The target is an ArsC family protein from the Terrabacteria group.

Target sequence: MRILIGLKRCSTCKNVEKILKDKNLVYEYREIDKHRPTKDELSAWAKNYGVPLSKLFNTSGVIYREQHLAERRKSMSEDEQIELLAGNGMLVKRPILLSDEPGEPSILVGRDISKKIDAANAVSTAKN

Starting nanobody, numbered sequentially: QVQLQESGGGLVQSGGSLRLSCAASRNISSLFSIGWYRQAPGNQRELVASIIAGVTIHYVDSVKGRFTISRDIAENTVYLQMNSLNPEDTAVYYCKGNLRRGGVPYIYWGKGTQVTVSS

All structures and effects on binding are computational predictions, untested by experiment.

The first step mutates N to R at position 98, in CDR3. Predicted binding is reduced. The binder's N98 hydrogen-bonds to the backbone of target D100, and the longer arginine may not fit there, though the variant cannot be placed reliably.

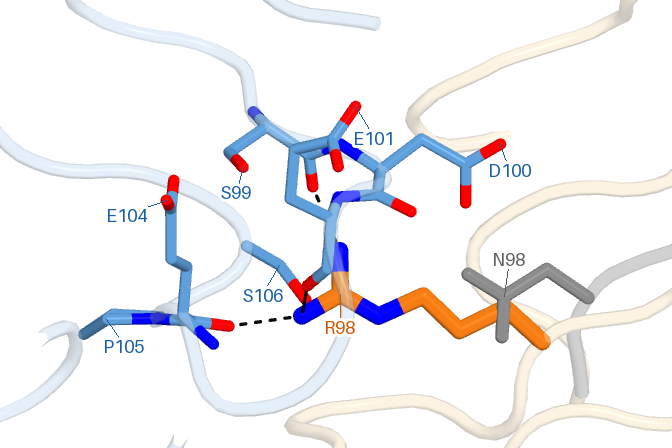
N98R near target D100 and E101, with the old side chain gray, the new one orange and target residues blue. Here and below, any dashes link polar atoms that lie close in one sampled model; the text counts only contacts that most of the models share.

Changing R to Y at position 100, also in CDR3, greatly reduces predicted binding. The binder's arginine hydrogen-bonds to target S106 and the backbone of S99, E101 and E104. Tyrosine probably cannot reproduce this network, and the pose becomes uncertain.

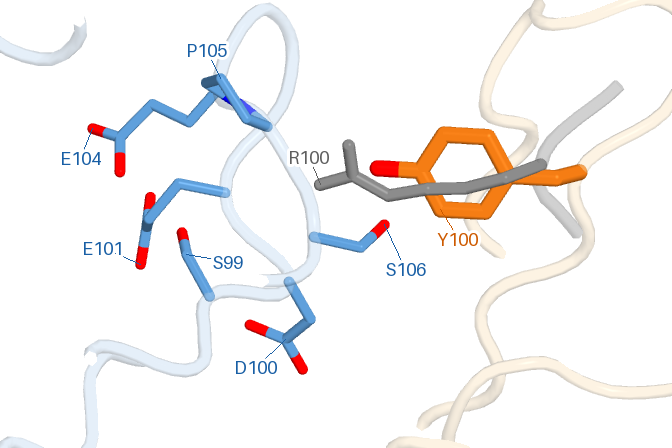
R100Y near target S99, E101, E104 and S106.

The next step combines S to T at position 33 (CDR1), T to V at position 56 (CDR2) and R to K at position 100. Predicted binding is sharply reduced, with no dependable pose. Binder S33 hydrogen-bonds to target D100, and binder T56 to target E41. Valine lacks the necessary hydroxyl and lysine has fewer donors than arginine, but no single mutation can be blamed.

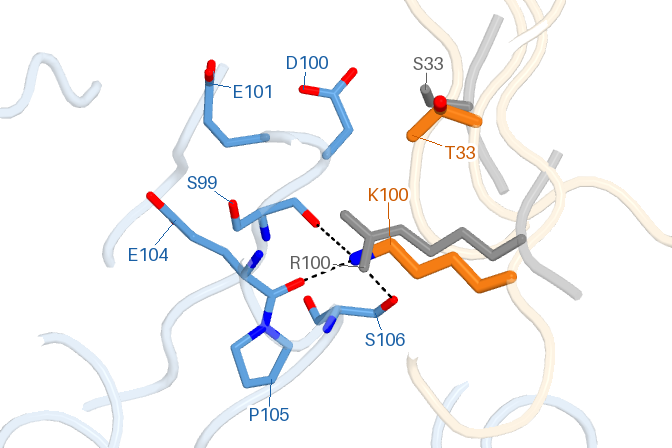
R100K and S33T near target S99, D100 and E101.

With T to L at position 56, predicted binding is greatly reduced. Threonine both bonds to target E41 and rests against L98. The new pose is unclear, but leucine, like valine, cannot supply that hydrogen bond.

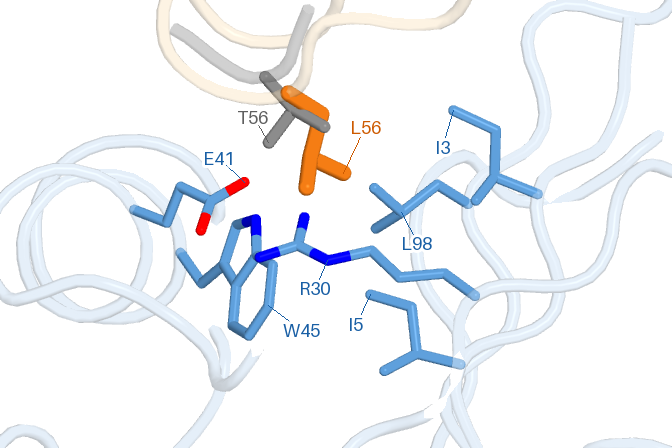
T56L, overlaid on the earlier pose, near target E41, W45 and L98.

Together, S to R at position 33, G to M at position 54 (CDR2) and R to N at position 100 reduce predicted binding severely. Larger side chains replace the serine at target D100 and a glycine that grazes target Y49, while asparagine has less reach than arginine. Crowding or lost bonds could be responsible, but no trustworthy pose shows which.

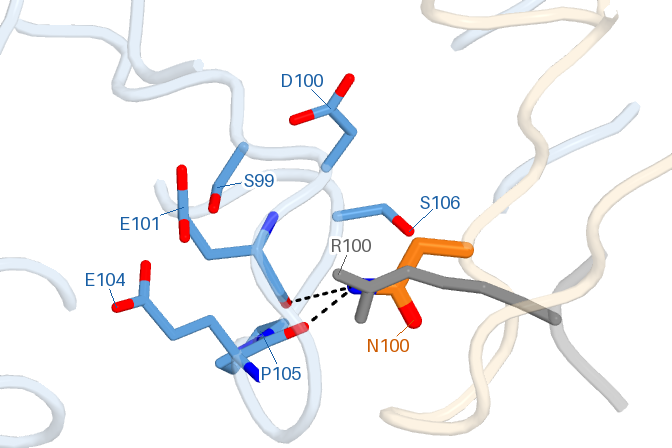
R100N near target S99, E101, E104 and S106.

Another step makes F to Y at position 32 (CDR1), V to L at position 55 (CDR2) and R to L at position 100. Predicted binding is reduced. Binder F32 lies against target Y49, S99, D100 and S106, and binder V55 against target D40 and E41. Leucine cannot make arginine's hydrogen bonds, a plausible cost, although the pose is unresolved and the effects are inseparable.

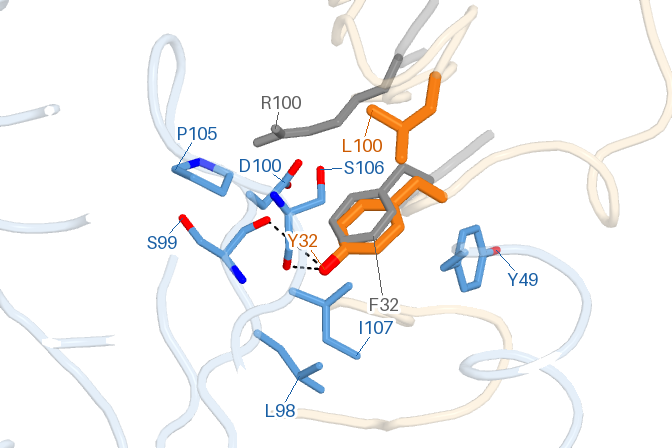
F32Y and R100L near target Y49, S99, D100 and S106.

Mutating P to E at position 105, in CDR3, improves predicted binding. Glutamate keeps proline's contact with target P102 and adds a hydrogen bond to the backbone of G103, which may explain the gain. This variant becomes the running best.

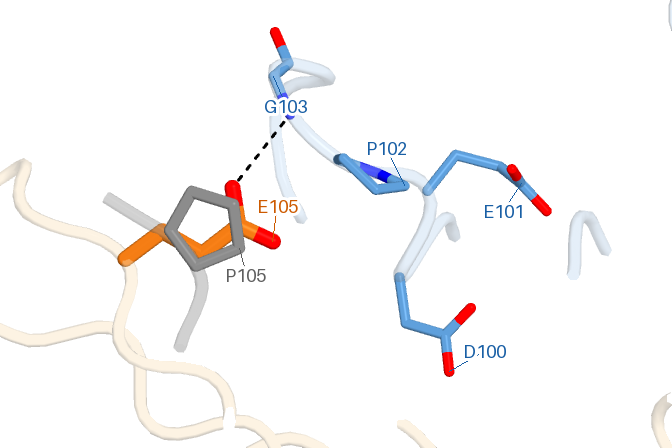
P105E near target P102 and G103.

After Y to T at position 106, in CDR3, predicted binding is essentially unchanged. Neither residue touches the target consistently. Elsewhere, the backbone of binder L31 gains a hydrogen bond to target Y49, while binder N98 loses its bond to target D100. The tyrosine stays.

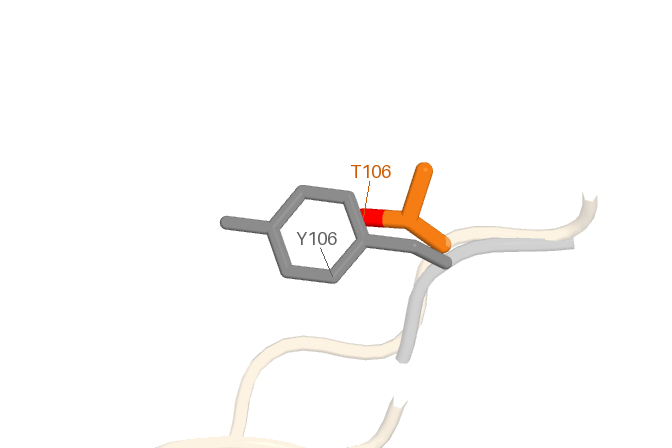
Y106T, with no target residue close enough to be drawn.

For H to Y at position 58, in CDR2, predicted binding is improved. Histidine sits against target M1, I3 and E28. Tyrosine gives up I3 but keeps the others and hydrogen-bonds to E28, whose carboxylate is a good partner for a hydroxyl. The mutation joins E105 in the running best.

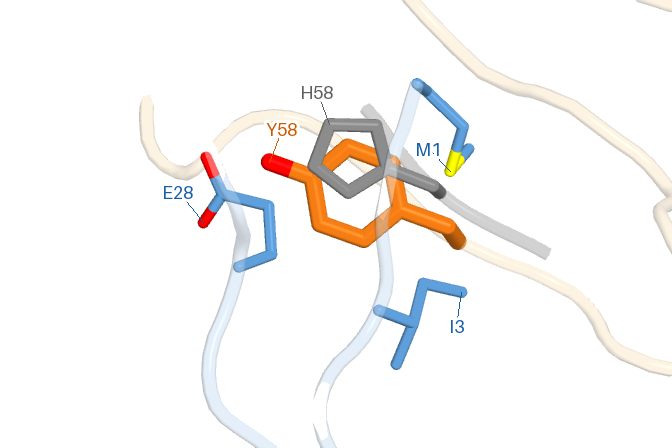
H58Y near target M1, I3 and E28.

The following step brings S to A at position 33, I to D at position 52 (CDR2) and V to I at position 55. Predicted binding is greatly reduced, and the pose is uncertain. Alanine removes the hydroxyl that bonds to target D100. Binder I52 nestles against target M1, L98, S99 and D100, where aspartate would bring negative charge to a partly greasy, already acidic patch. Either could matter, as could the extra bulk beside target D40 and E41.

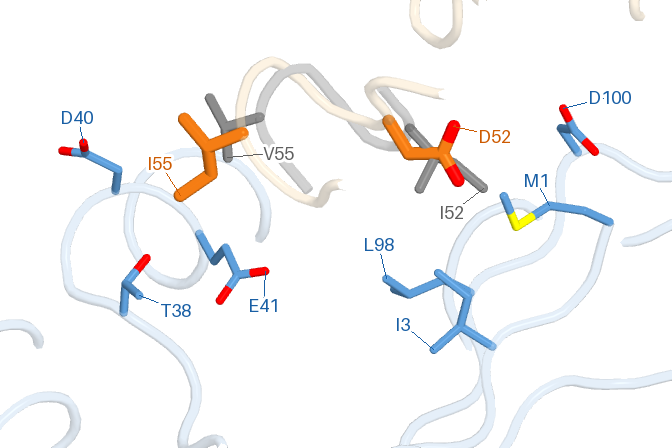
V55I and I52D, overlaid on the earlier pose, near target M1, D40, E41, L98 and D100.

On its own, S to K at position 33 reduces predicted binding steeply. Lysine might seem to suit target D100, yet the variant has no reliable pose. Serine's small size and close hydrogen bond probably matter more than opposite charge.

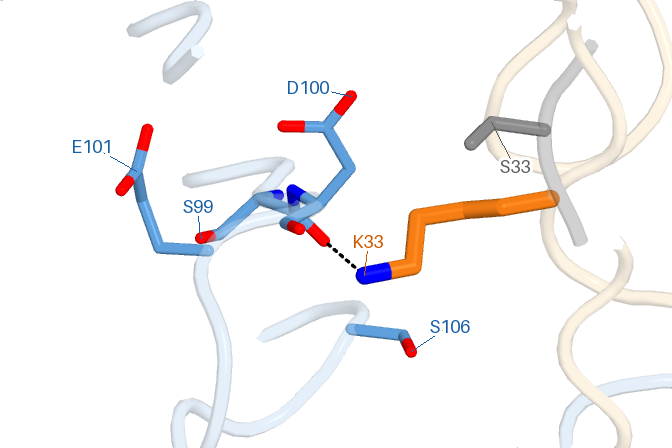
S33K near target S99, D100 and E101.

With N to S at position 98, predicted binding is much reduced. Serine only brushes target D100 and loses asparagine's bond to its backbone. Given the arginine result too, this position appears to need a polar side chain of just the right length.

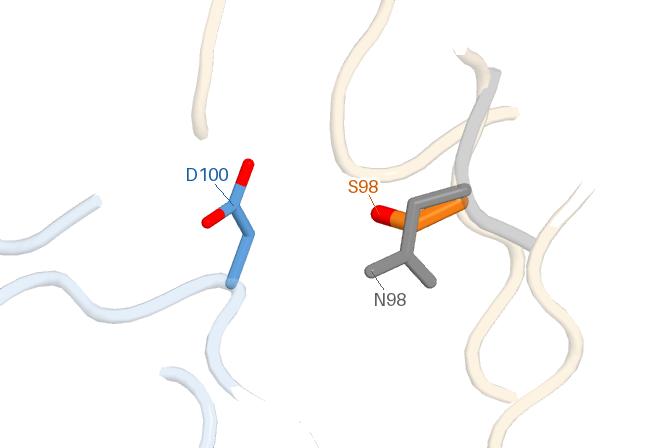
N98S beside target D100.

Replacing I with Q at position 52 greatly reduces predicted binding. Glutamine hydrogen-bonds to the backbone of target M1 and still touches D100, and binder A53 gains contact with target Y49. However, isoleucine's packing against M1, L98 and S99 disappears. As with aspartate, a polar group seems a poor substitute for nonpolar bulk.

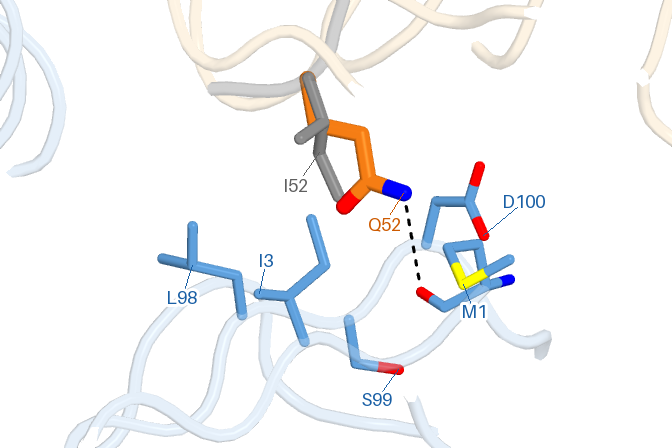
I52Q near target M1, L98, S99 and D100.

Made alone, F to Y at position 32 improves predicted binding. The ring keeps phenylalanine's contacts, and tyrosine adds hydrogen bonds to the backbone of target S99 and S106. Binder R100 gains packing against target S106 but loses a bond to the D100 backbone. Y32 enters the running best, and the earlier loss with this mutation probably came from the accompanying leucines.

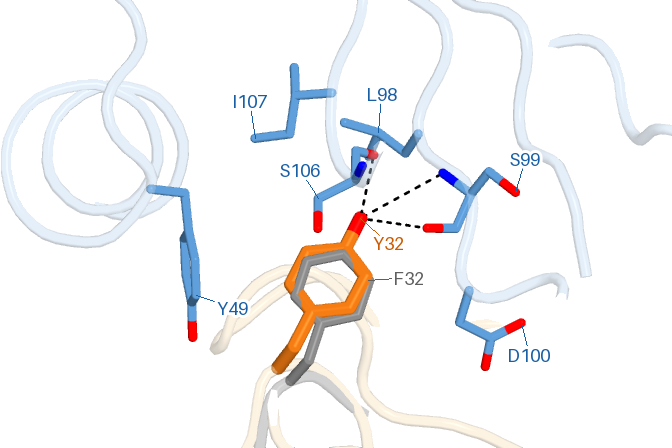
F32Y near target Y49, S99, D100 and S106.

Changing I to Y at position 107, in CDR3, leaves predicted binding about unchanged. Isoleucine only skims target P102, whereas tyrosine presses against it and bonds to the backbone of target D100. Binder E105 also gains contact with P102, but binder N98 loses its bond to target D100, perhaps cancelling the gains. The running best keeps isoleucine.

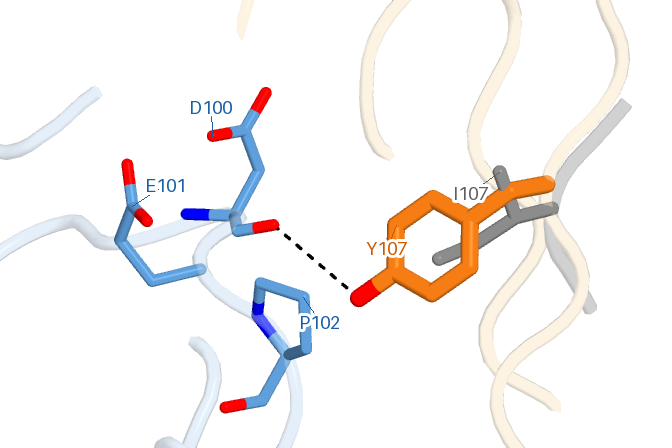
I107Y near target D100, E101 and P102.

A further step combines Y to R at position 32, I to T at position 57 (CDR2) and I to Y at position 107. Predicted binding is improved, making this the running best. Arginine gives up the ring's contact with target Y49 but hydrogen-bonds to S106 and the backbone of S99, D100, E101 and E104, suiting this acidic loop. Binder T57 newly grazes target I3, and Y107 only brushes P102. Binder I52 shifts from target M1 and S99 toward I3, while binder A53 meets L98 and bonds to W45 through its backbone. Binder R100 loses its bond to the target's S99 backbone. R32 is a plausible driver, but this step does not isolate it.

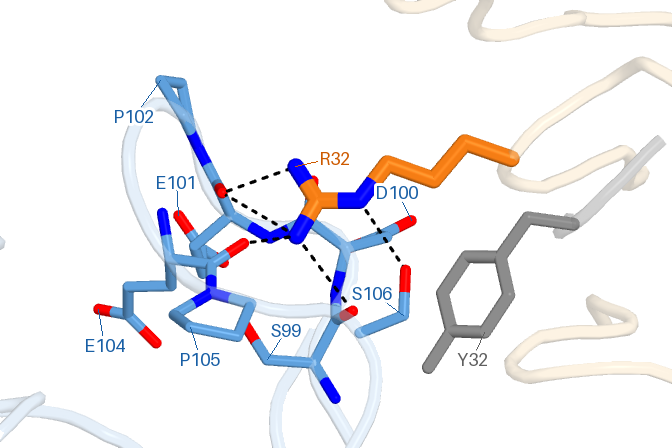
Y32R near target S99, D100, E101, E104 and S106.

This design is the best overall, with a confident modeled interface and greatly improved predicted binding over the start. It carries R32, T57, Y58, E105 and Y107.

Final sequence: QVQLQESGGGLVQSGGSLRLSCAASRNISSLRSIGWYRQAPGNQRELVASIIAGVTTYYVDSVKGRFTISRDIAENTVYLQMNSLNPEDTAVYYCKGNLRRGGVEYYYWGKGTQVTVSS

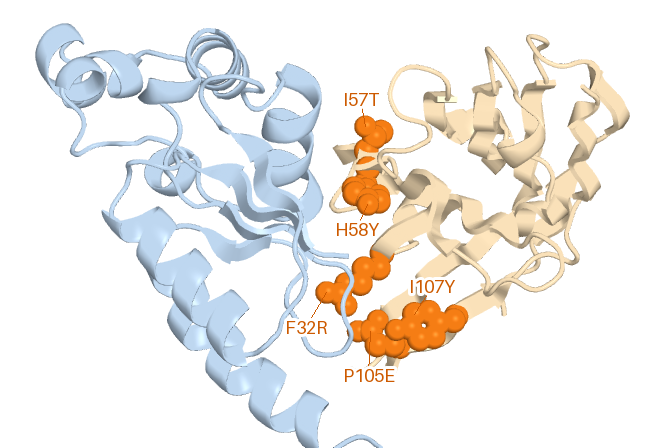
The final complex, with the target pale blue, the binder pale orange and side chains that differ from the start as orange spheres.

The predictions favor a binder that offers hydrogen-bond donors to the target's acidic stretch from S99 to S106, especially its backbone. On the binder, that means tyrosine at position 32 (or arginine, tried only in combination), a small serine at 33, asparagine at 98 and arginine at 100. In CDR2, they favor nonpolar isoleucine at 52 against target I3 and L98, threonine at 56 bonding to target E41, and tyrosine at 58 against target M1 and E28. Glutamate is preferred to proline at binder position 105, beside target P102, although the new hydrogen bonds from positions 58 and 105 do not persist in the final model. Binder positions 106 and 107 tolerate the mutations tried.

The models disfavor replacing binder R100, lengthening S33, resizing N98, making position 52 polar or removing the hydroxyl at 56. Positive charge alone is no advantage on this acidic surface, and an added hydrogen bond seems to help most when existing contacts survive.